Editing a nanobody against a YbjN domain protein

The target was a YbjN domain-containing protein from a Planctomycetota bacterium.

Target sequence: MKFREIVDSIAAACNWQVTEEENGSICIEVPTGDDRTQMVLITDDVDIAEQPIVRYWSVIGPSEGIEFRRCLEENCKLAYGAFALKEEQLVLMDTQLVQDADPMEVGASIGNLAAYADRYERDLFEVDKY

Starting nanobody, numbered sequentially along the chain: QVKLEESGGGLVQAGGSLRLSCAASGSIDDIHSIGWFRQAPGKEREFVADITRLLGVRYYADSVKGRFTIYRDNYKNTVYLQMNSLKPEDTAVYYCNAYDLDADVHYWGQGTQVTVSS

Predicted structure:
């Protein structure tokens, strides 16, 4: 089964909305509770041996003012993905070999990245505490 | 259930410094942020500063920016408020506050008095 077919199958089973960006990237809208959604972007790449890989990305928010040491410490606790900086945004990123992709792993990567990113994103927005 | 114990209040002259401590215990895994509010006599309680639990993002009231610093010791579950360049208008009871964002619940300490004399 091709990677795109795996993504489409998991998204249909989970009721995730899938769109394609103009550059061919796959964007998935994942519900994360309380009418919130989190976006996961999937991009193509190759590893050092030129094998096809995918990268999963989920944006947390602007990186200014964040203690990056805290992000590095959190990386040791994450079951899926890790914090990274991408174009001045704090993101969670994960990678996978295309040849090893299966529906369970793909679904877990998308779902967990979305859930983690949504949780961390709440630190970045000032909330009304009154 | 979260318990908060404040310490470090007292009497200080204007321009001086104090450090407040808030030790948190109990079910802290559900807490979004820990910080400080203050209340002067006859006034409403106002936000001072807080720090988020997961990423350590700090927020300050405009009236204290540049003078107060909030930080924490993750090993002790303790949040500190370093107050420098204190002014008489900083005189208030300072309350530690833990906020559970998902439940929309605030936990409060007993308060500690800070008095800044001129």
């Amino acid at each position: 089964m091709k990677f795109r077919e795996i993504v489409d199958s998991i998204a249909a089973a989970c009721n995730w909305q899938v769109t394609e960006e103009e550059n061919g990237s796959i964007c998935i809208e994942v519900p994360t509770g309380d009418d919130r959604t989190q976006m996961v972007l999937i991009t193509d790449d190759v590893d050092i041996a030129e094998q096809p890989i995918v990268r999963y990305w989920s944006v947390i928010g602007p990186s200014e003012g964040i203690e990056f040491r805290r992000c590095l410490e959190e990386n040791c606790k994450l079951a899926y993905g890790a914090f990274a900086l991408k174009e001045e945004q704090l993101v969670l990123m994960d990678t996978q070999l295309v040849q090893d992709a299966d529906p369970m792993e793909v679904g877990a990567s998308i779902g967990n990245l979305a859930a983690y990113a949504d949780r961390y994103e709440r630190d970045l927005f000032e909330v009304d505490k009154y | 259930q979260v318990k908060l114990e404040e310490s470090g209040g007292g009497l200080v002259q204007a321009g001086g410094s104090l450090r407040l401590s808030c030790a948190a215990s109990g079910s802290i895994d559900d807490i979004h942020s820990i910080g400080w509010f203050r209340q002067a006599p006859g006034k409403e309680r106002e936000f001072v500063a807080d720090i988020t639990r997961l990423l350590g993002v700090r927020y300050y009231a405009d009236s204290v920016k540049g003078r107060f610093t909030i930080y924490r010791d993750n090993y002790k579950n303790t949040v500190y408020l370093q107050m420098n360049s204190l002014k008489p208008e900083d005189t208030a009871v300072y309350y530690c506050n833990a906020y559970d964002l998902d439940a929309d619940v605030h936990y409060w300490g007993q308060g500690t008095q800070v008095t800044v004399s001129s």

All structures and binding outcomes here came from computed predictions, and none was measured.

The first mutant put tyrosine in place of Asp50 and glutamate in place of Thr52, both in the nanobody's CDR2 loop. Asp50 had formed a salt bridge with the target's Lys129, and Thr52 a hydrogen bond with its Asp123. With the starting design as the template, the edits sharply lowered predicted affinity. No reliable pose emerged. Removing the lysine's charge partner and bringing an acid near an aspartate could each have hurt.

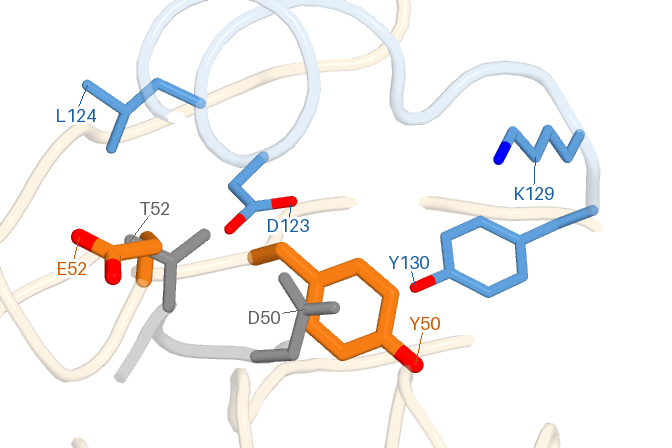
Tyr50 and Glu52 near the target's Asp123 and Lys129, with old side chains gray, new ones orange and target residues blue. Only one of the repeated predictions is pictured each time, with dashes for its possible hydrogen bonds; the text follows the consensus of the predictions, so the two can differ.

The next mutant had proline in place of Leu54 and serine in place of Leu55. These CDR2 leucines had touched the target's Arg119, Tyr120 and Phe83 between them, with backbone hydrogen bonds to its Arg70 and Asp123. This variant was predicted to bind far less strongly, and the model could not place it with confidence. Proline lacks a backbone NH and serine offers little nonpolar surface, so bonding and packing may both have suffered.

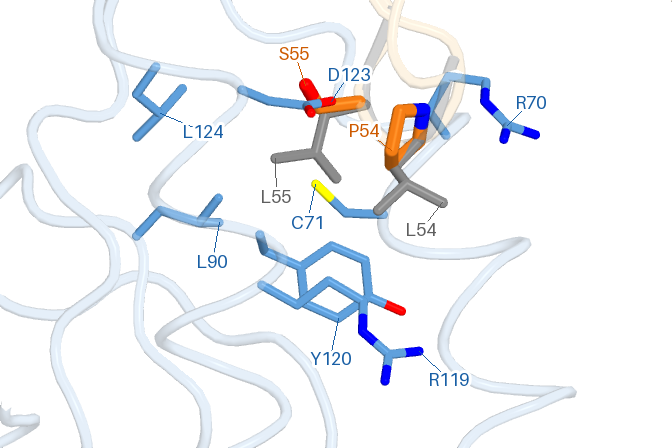
Pro54 and Ser55 laid onto the template's pose, near the target's Arg70, Tyr120 and Asp123.

Another mutant used threonine in place of Ser33, lysine in place of Leu54 and isoleucine in place of Leu55. Besides changing the same leucines, it altered a CDR1 serine that had hydrogen-bonded to the target's Lys129. The predicted binding call was a large loss. Without a dependable pose, no single edit could be blamed.

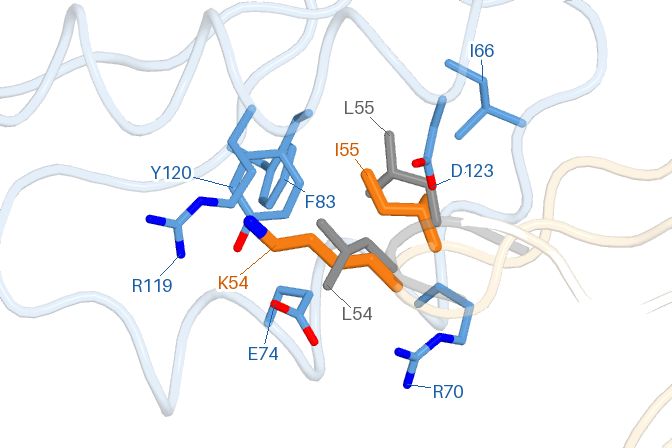
Lys54 and Ile55 laid onto the template's pose, near the target's Arg70, Glu74, Phe83 and Asp123.

Tyrosine in place of Ser33 came next, with valine in place of Leu101 in CDR3. The serine had bonded to the target's Lys129, and the leucine had rested against its Arg122 and Val127. Modeling suggested that the binder gained affinity, and this mutant became the template. Tyr33 lay against the target's Val127 and Lys129, while Val101 kept only Val127. The binder's His32 now hydrogen-bonded to the target's Arg122, and its Phe47 made a backbone hydrogen bond with Tyr130, although Leu54 lost touch with Arg119. The ring may have added packing while the shorter valine made room for His32.

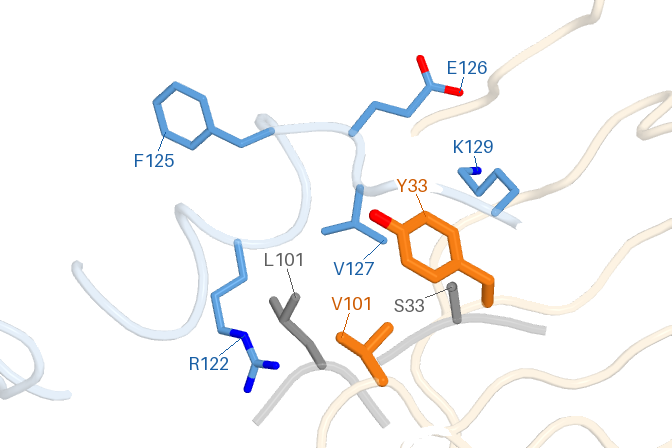
Tyr33 and Val101 near the target's Arg122, Val127 and Lys129.

The following mutant carried tryptophan in place of Leu54 and glutamine in place of His106. Leu54 had contacted the target's Tyr120 and, through its backbone, Arg70, while His106 in CDR3 only brushed Lys129 and Tyr130. Scoring suggested much poorer binding. The pose was uncertain, but the bulky indole may have crowded the target's helices.

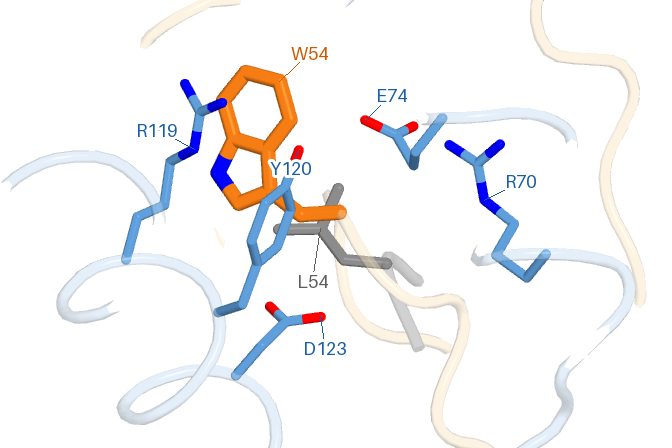
Trp54 near the target's Arg70, Arg119 and Tyr120.

Arginine in place of Val57 was then paired with lysine in place of Arg58. In CDR2, Val57 had leaned on the target's Asp123, and Arg58 had formed a salt bridge with its Glu67. In summary, the prediction was a major setback, with no convincing pose. Lysine preserved the charge at 58, so its different geometry, or the long arginine replacing a compact valine, may have been responsible.

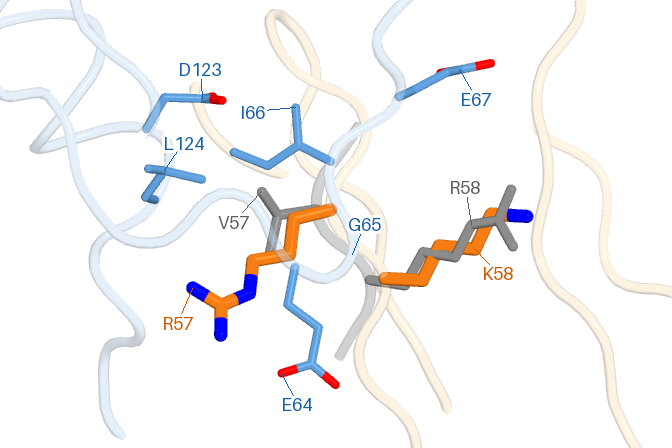
Arg57 and Lys58 near the target's Glu67, Asp123 and Leu124.

The next edits were tryptophan in place of Arg53, serine in place of Val57 and aspartate in place of His106. Arg53 had made a backbone hydrogen bond with the target's Arg70, Val57 had touched Asp123, and His106 had grazed Lys129 and Tyr130. Relative to the template, predicted affinity fell steeply. No trustworthy complex was available to explain this, though added bulk at 53 or lost packing at 57 was plausible.

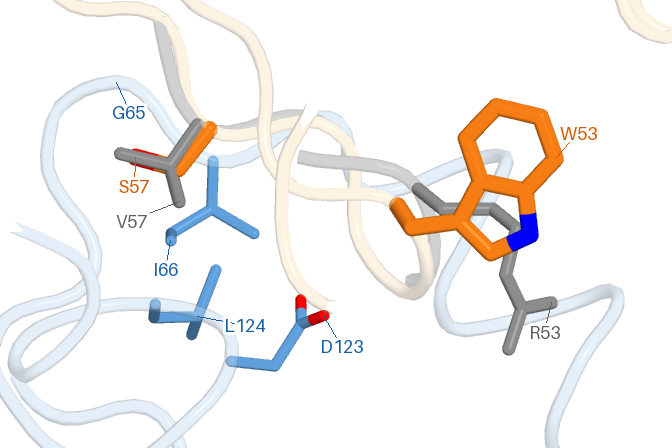
Trp53 and Ser57 near the target's Gly65, Ile66, Asp123 and Leu124.

Phenylalanine in place of Tyr33 was tested with leucine in place of Tyr59. Tyr33 had covered the target's Val127 and Lys129, while Tyr59 in CDR2 had touched Glu126 and hydrogen-bonded to the backbone of Asp123. The mutant was expected to bind much less strongly and had no clear pose. Both edits removed a hydroxyl, but only the one at 59 had an identified target partner, so that bond may have mattered in this template.

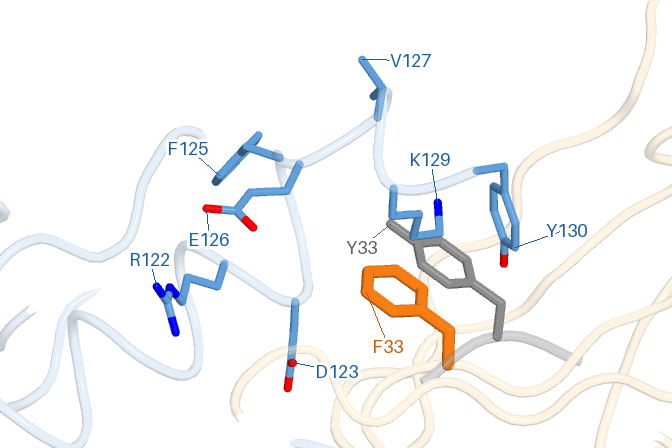
Phe33 near the target's Val127, Lys129 and Tyr130.

Another mutant placed isoleucine instead of Leu55 and arginine instead of Gly56. Leu55 had nestled among the target's Ile66, Phe83, Tyr120 and Asp123, with backbone hydrogen bonds to Glu67 and Asp123. Gly56 had lightly touched Gly65, Glu67 and Asp123. The computed call was a heavy loss, with the pose unresolved. Glycine permits tight turns and close approaches, which arginine may have prevented.

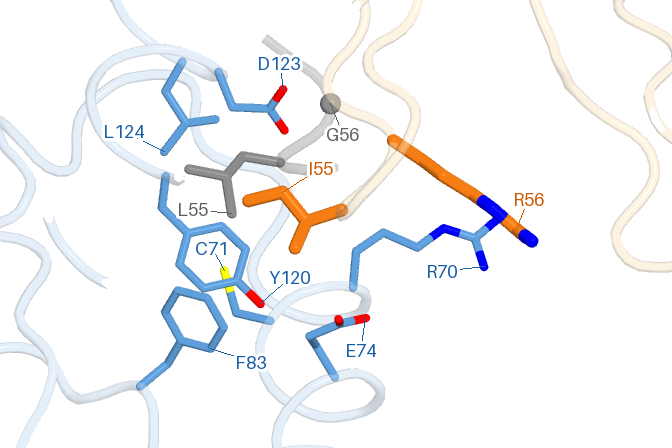
Ile55 and Arg56 near the target's Phe83, Tyr120 and Asp123.

Isoleucine in place of Leu54 followed, with lysine in place of Tyr99. Leu54 had met the target's Tyr120 and Arg70, while Tyr99 in CDR3 had scarcely reached Val127 and Asp128. Modeling suggested that the binder lost a great deal of affinity and gave no firm pose. Isoleucine branches close to the backbone, which might have strained the CDR2 turn, but the new charge at 99 could also have contributed.

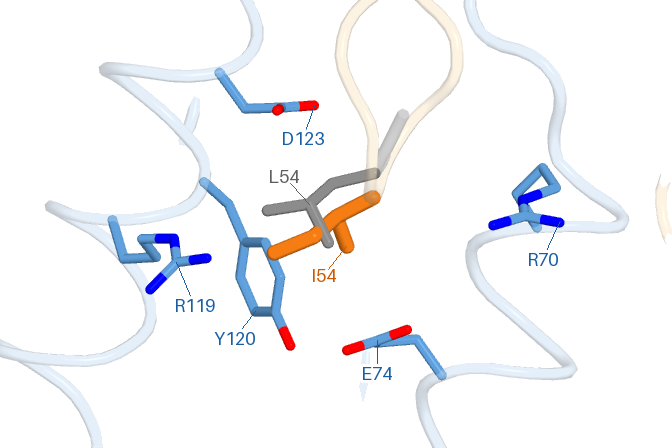
Ile54 near the target's Arg70, Tyr120 and Asp123.

The next mutant combined valine in place of Ile51, isoleucine in place of Leu54 and asparagine in place of Tyr59. Ile51 in CDR2 had only skimmed the target's Glu67, Leu54 had engaged Arg70 and Tyr120, and Tyr59 had reached Asp123 and Glu126. Scoring pointed to far weaker predicted binding, without a credible pose. Ile54 was a suspect because it was shared with the preceding mutant, but it was never tested alone.

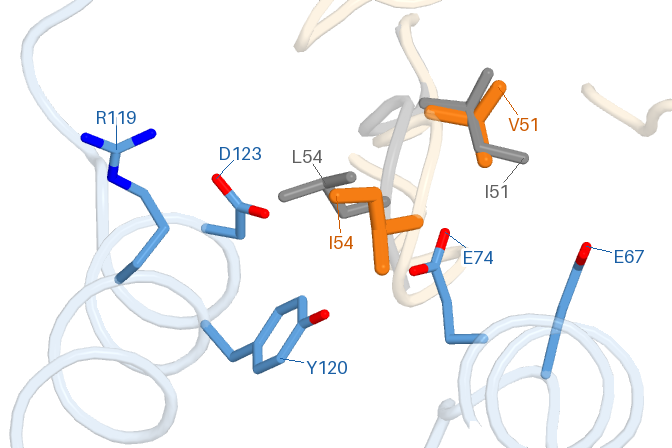
Val51 and Ile54 near the target's Glu67, Tyr120 and Asp123.

Methionine in place of Asp50, isoleucine in place of Val57 and glutamate in place of Asp102 were tried together. Asp50 and CDR3's Asp102 had formed salt bridges with the target's Lys129 and Arg122 respectively, and Val57 had touched its Asp123. The predicted result was a severe setback, and the binder could not be placed reliably. Methionine, like tyrosine earlier, could not balance the lysine's charge, which was a likely cause.

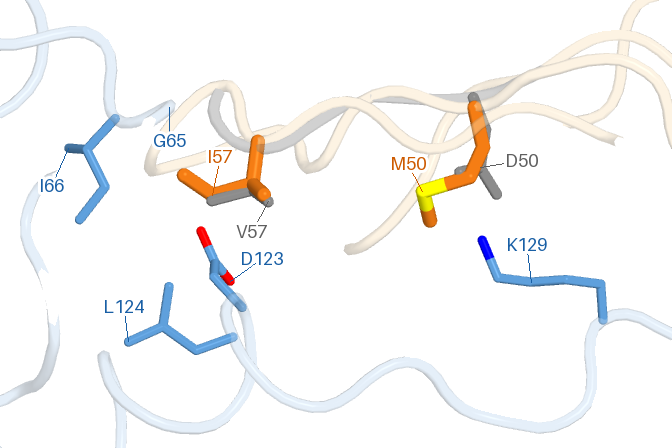
Met50 and Ile57 laid onto the template's pose, near the target's Asp123, Leu124 and Lys129.

Then came threonine in place of Tyr33, glycine in place of Arg53 and lysine in place of Leu54. Tyr33 had lain against the target's Val127 and Lys129, both CDR2 residues had made backbone hydrogen bonds with Arg70, and Leu54 had touched Tyr120. Against the template, these edits greatly raised predicted affinity, and the mutant became the new template.

The binder shifted on the target. Thr33 touched the target's Lys129, Gly53 grazed Asp123 and Leu124, and Lys54 made a backbone hydrogen bond with Asp123. The binder's His32 left Arg122 to bond with Asp123 and rest on Val127, while its Phe37 lost contact with Lys129. Thr33 and Lys54 had earlier appeared in a poorly predicted mutant, so their effect seemed to depend on context. Flexible Gly53 may have let the loop resettle, though no variant isolated it.

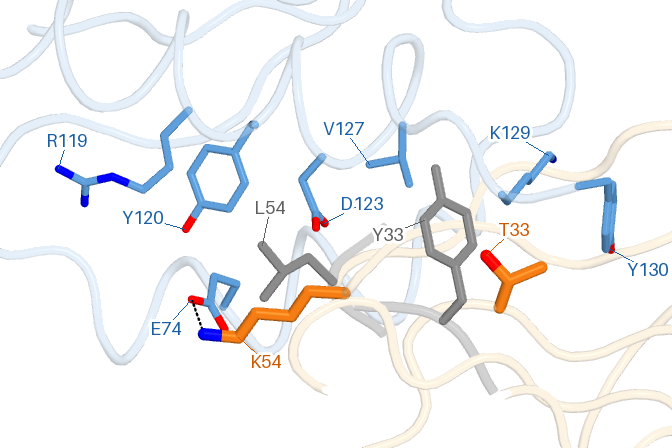
Thr33 and Lys54 near the target's Glu74, Asp123 and Lys129.

The following mutant had alanine in place of Thr52 and isoleucine in place of Val101. Thr52 had by now been hydrogen-bonding to the target's Lys129, and Val101 had touched its Val127. This variant was predicted to bind less strongly, so the template stayed. Ala52 still met the lysine but could not make the bond, while Ile101 kept the Val127 contact. The missing hydroxyl was therefore the likelier cause.

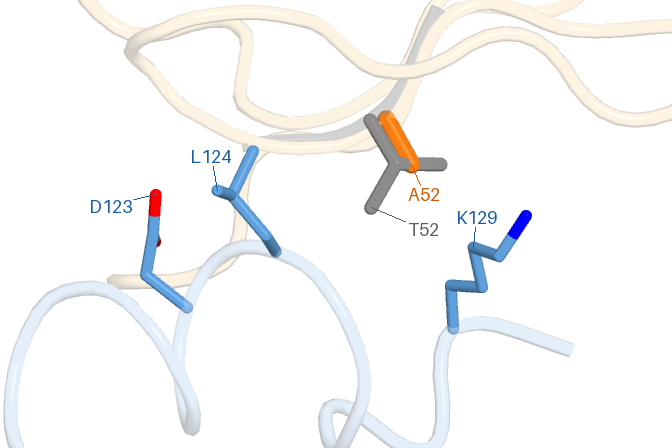
Ala52 near the target's Asp123, Leu124 and Lys129.

Isoleucine in place of Leu55 was next combined with asparagine in place of Tyr59. Leu55 had sat among the target's Cys71, Glu74, Phe83, Tyr120 and Leu124, and Tyr59 had hydrogen-bonded to the backbone of Leu124. The predicted binding call was a gain, and both edits were kept. Ile55 retained contact with the target's Glu74, Phe83 and Leu124, while Asn59 merely brushed Lys129. These reduced contacts did not explain the gain. Both edits had featured in earlier predicted losses, so the shifted pose or different companion edits may have made the difference.

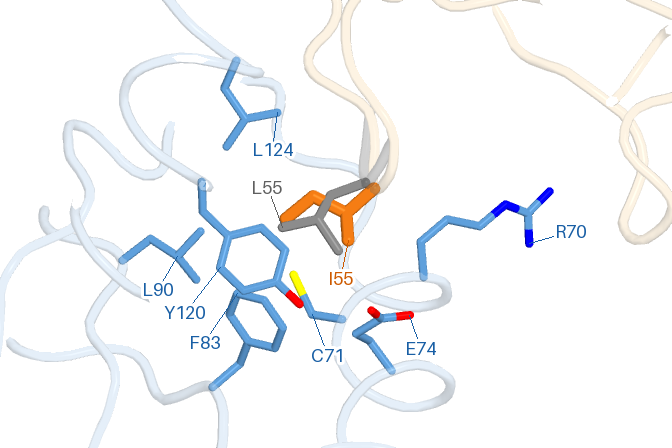
Ile55 near the target's Glu74, Phe83 and Leu124.

That mutant was the best overall, predicted to bind far better than the start and modeled with a confident interface. It differed from the start by Thr33, Gly53, Lys54, Ile55, Asn59 and Val101.

Final sequence: QVKLEESGGGLVQAGGSLRLSCAASGSIDDIHTIGWFRQAPGKEREFVADITGKIGVRNYADSVKGRFTIYRDNYKNTVYLQMNSLKPEDTAVYYCNAYDVDADVHYWGQGTQVTVSS

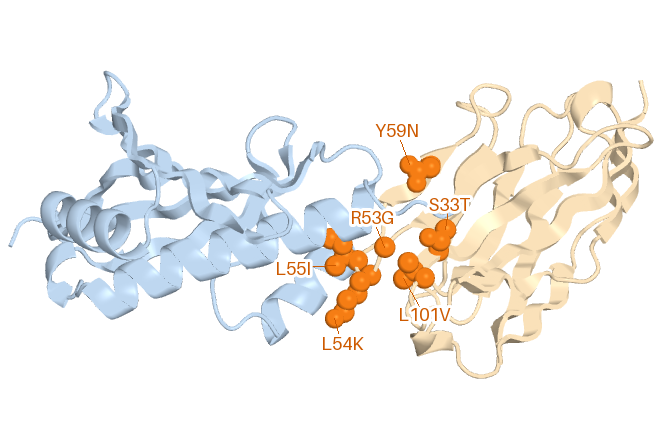
The final complex, with the target pale blue, the binder pale orange and side chains that differ from the start as orange spheres.

The predictions favored a binder that surrounded the target's Lys129 and Tyr130, with an acid at binder position 50, a small hydrogen-bonding side chain at 52 and framework aromatics at 37 and 47. They favored His32 bonding to the target's Asp123, and a compact nonpolar residue at 101 against its Val127.

In CDR2, the preferred model had glycine at 53, Lys54 paired with the target's Glu74, and branched nonpolar side chains at 55 and 57 against its Phe83, Leu124 and Phe125. The binder's Gly56 and Arg58 bonded backbone to backbone with the target's Glu67 and Gly65, and framework Arg72 formed a salt bridge with Glu67.

The predictions disfavored mutants that removed the acid at 50 or the hydroxyl at 52, put bulky rings at 53 or 54, placed proline or isoleucine at 54, or replaced Gly56 or Val57. Since every mutant carried several edits, these warnings applied to combinations, and an edit disfavored on one template could still be favored on another.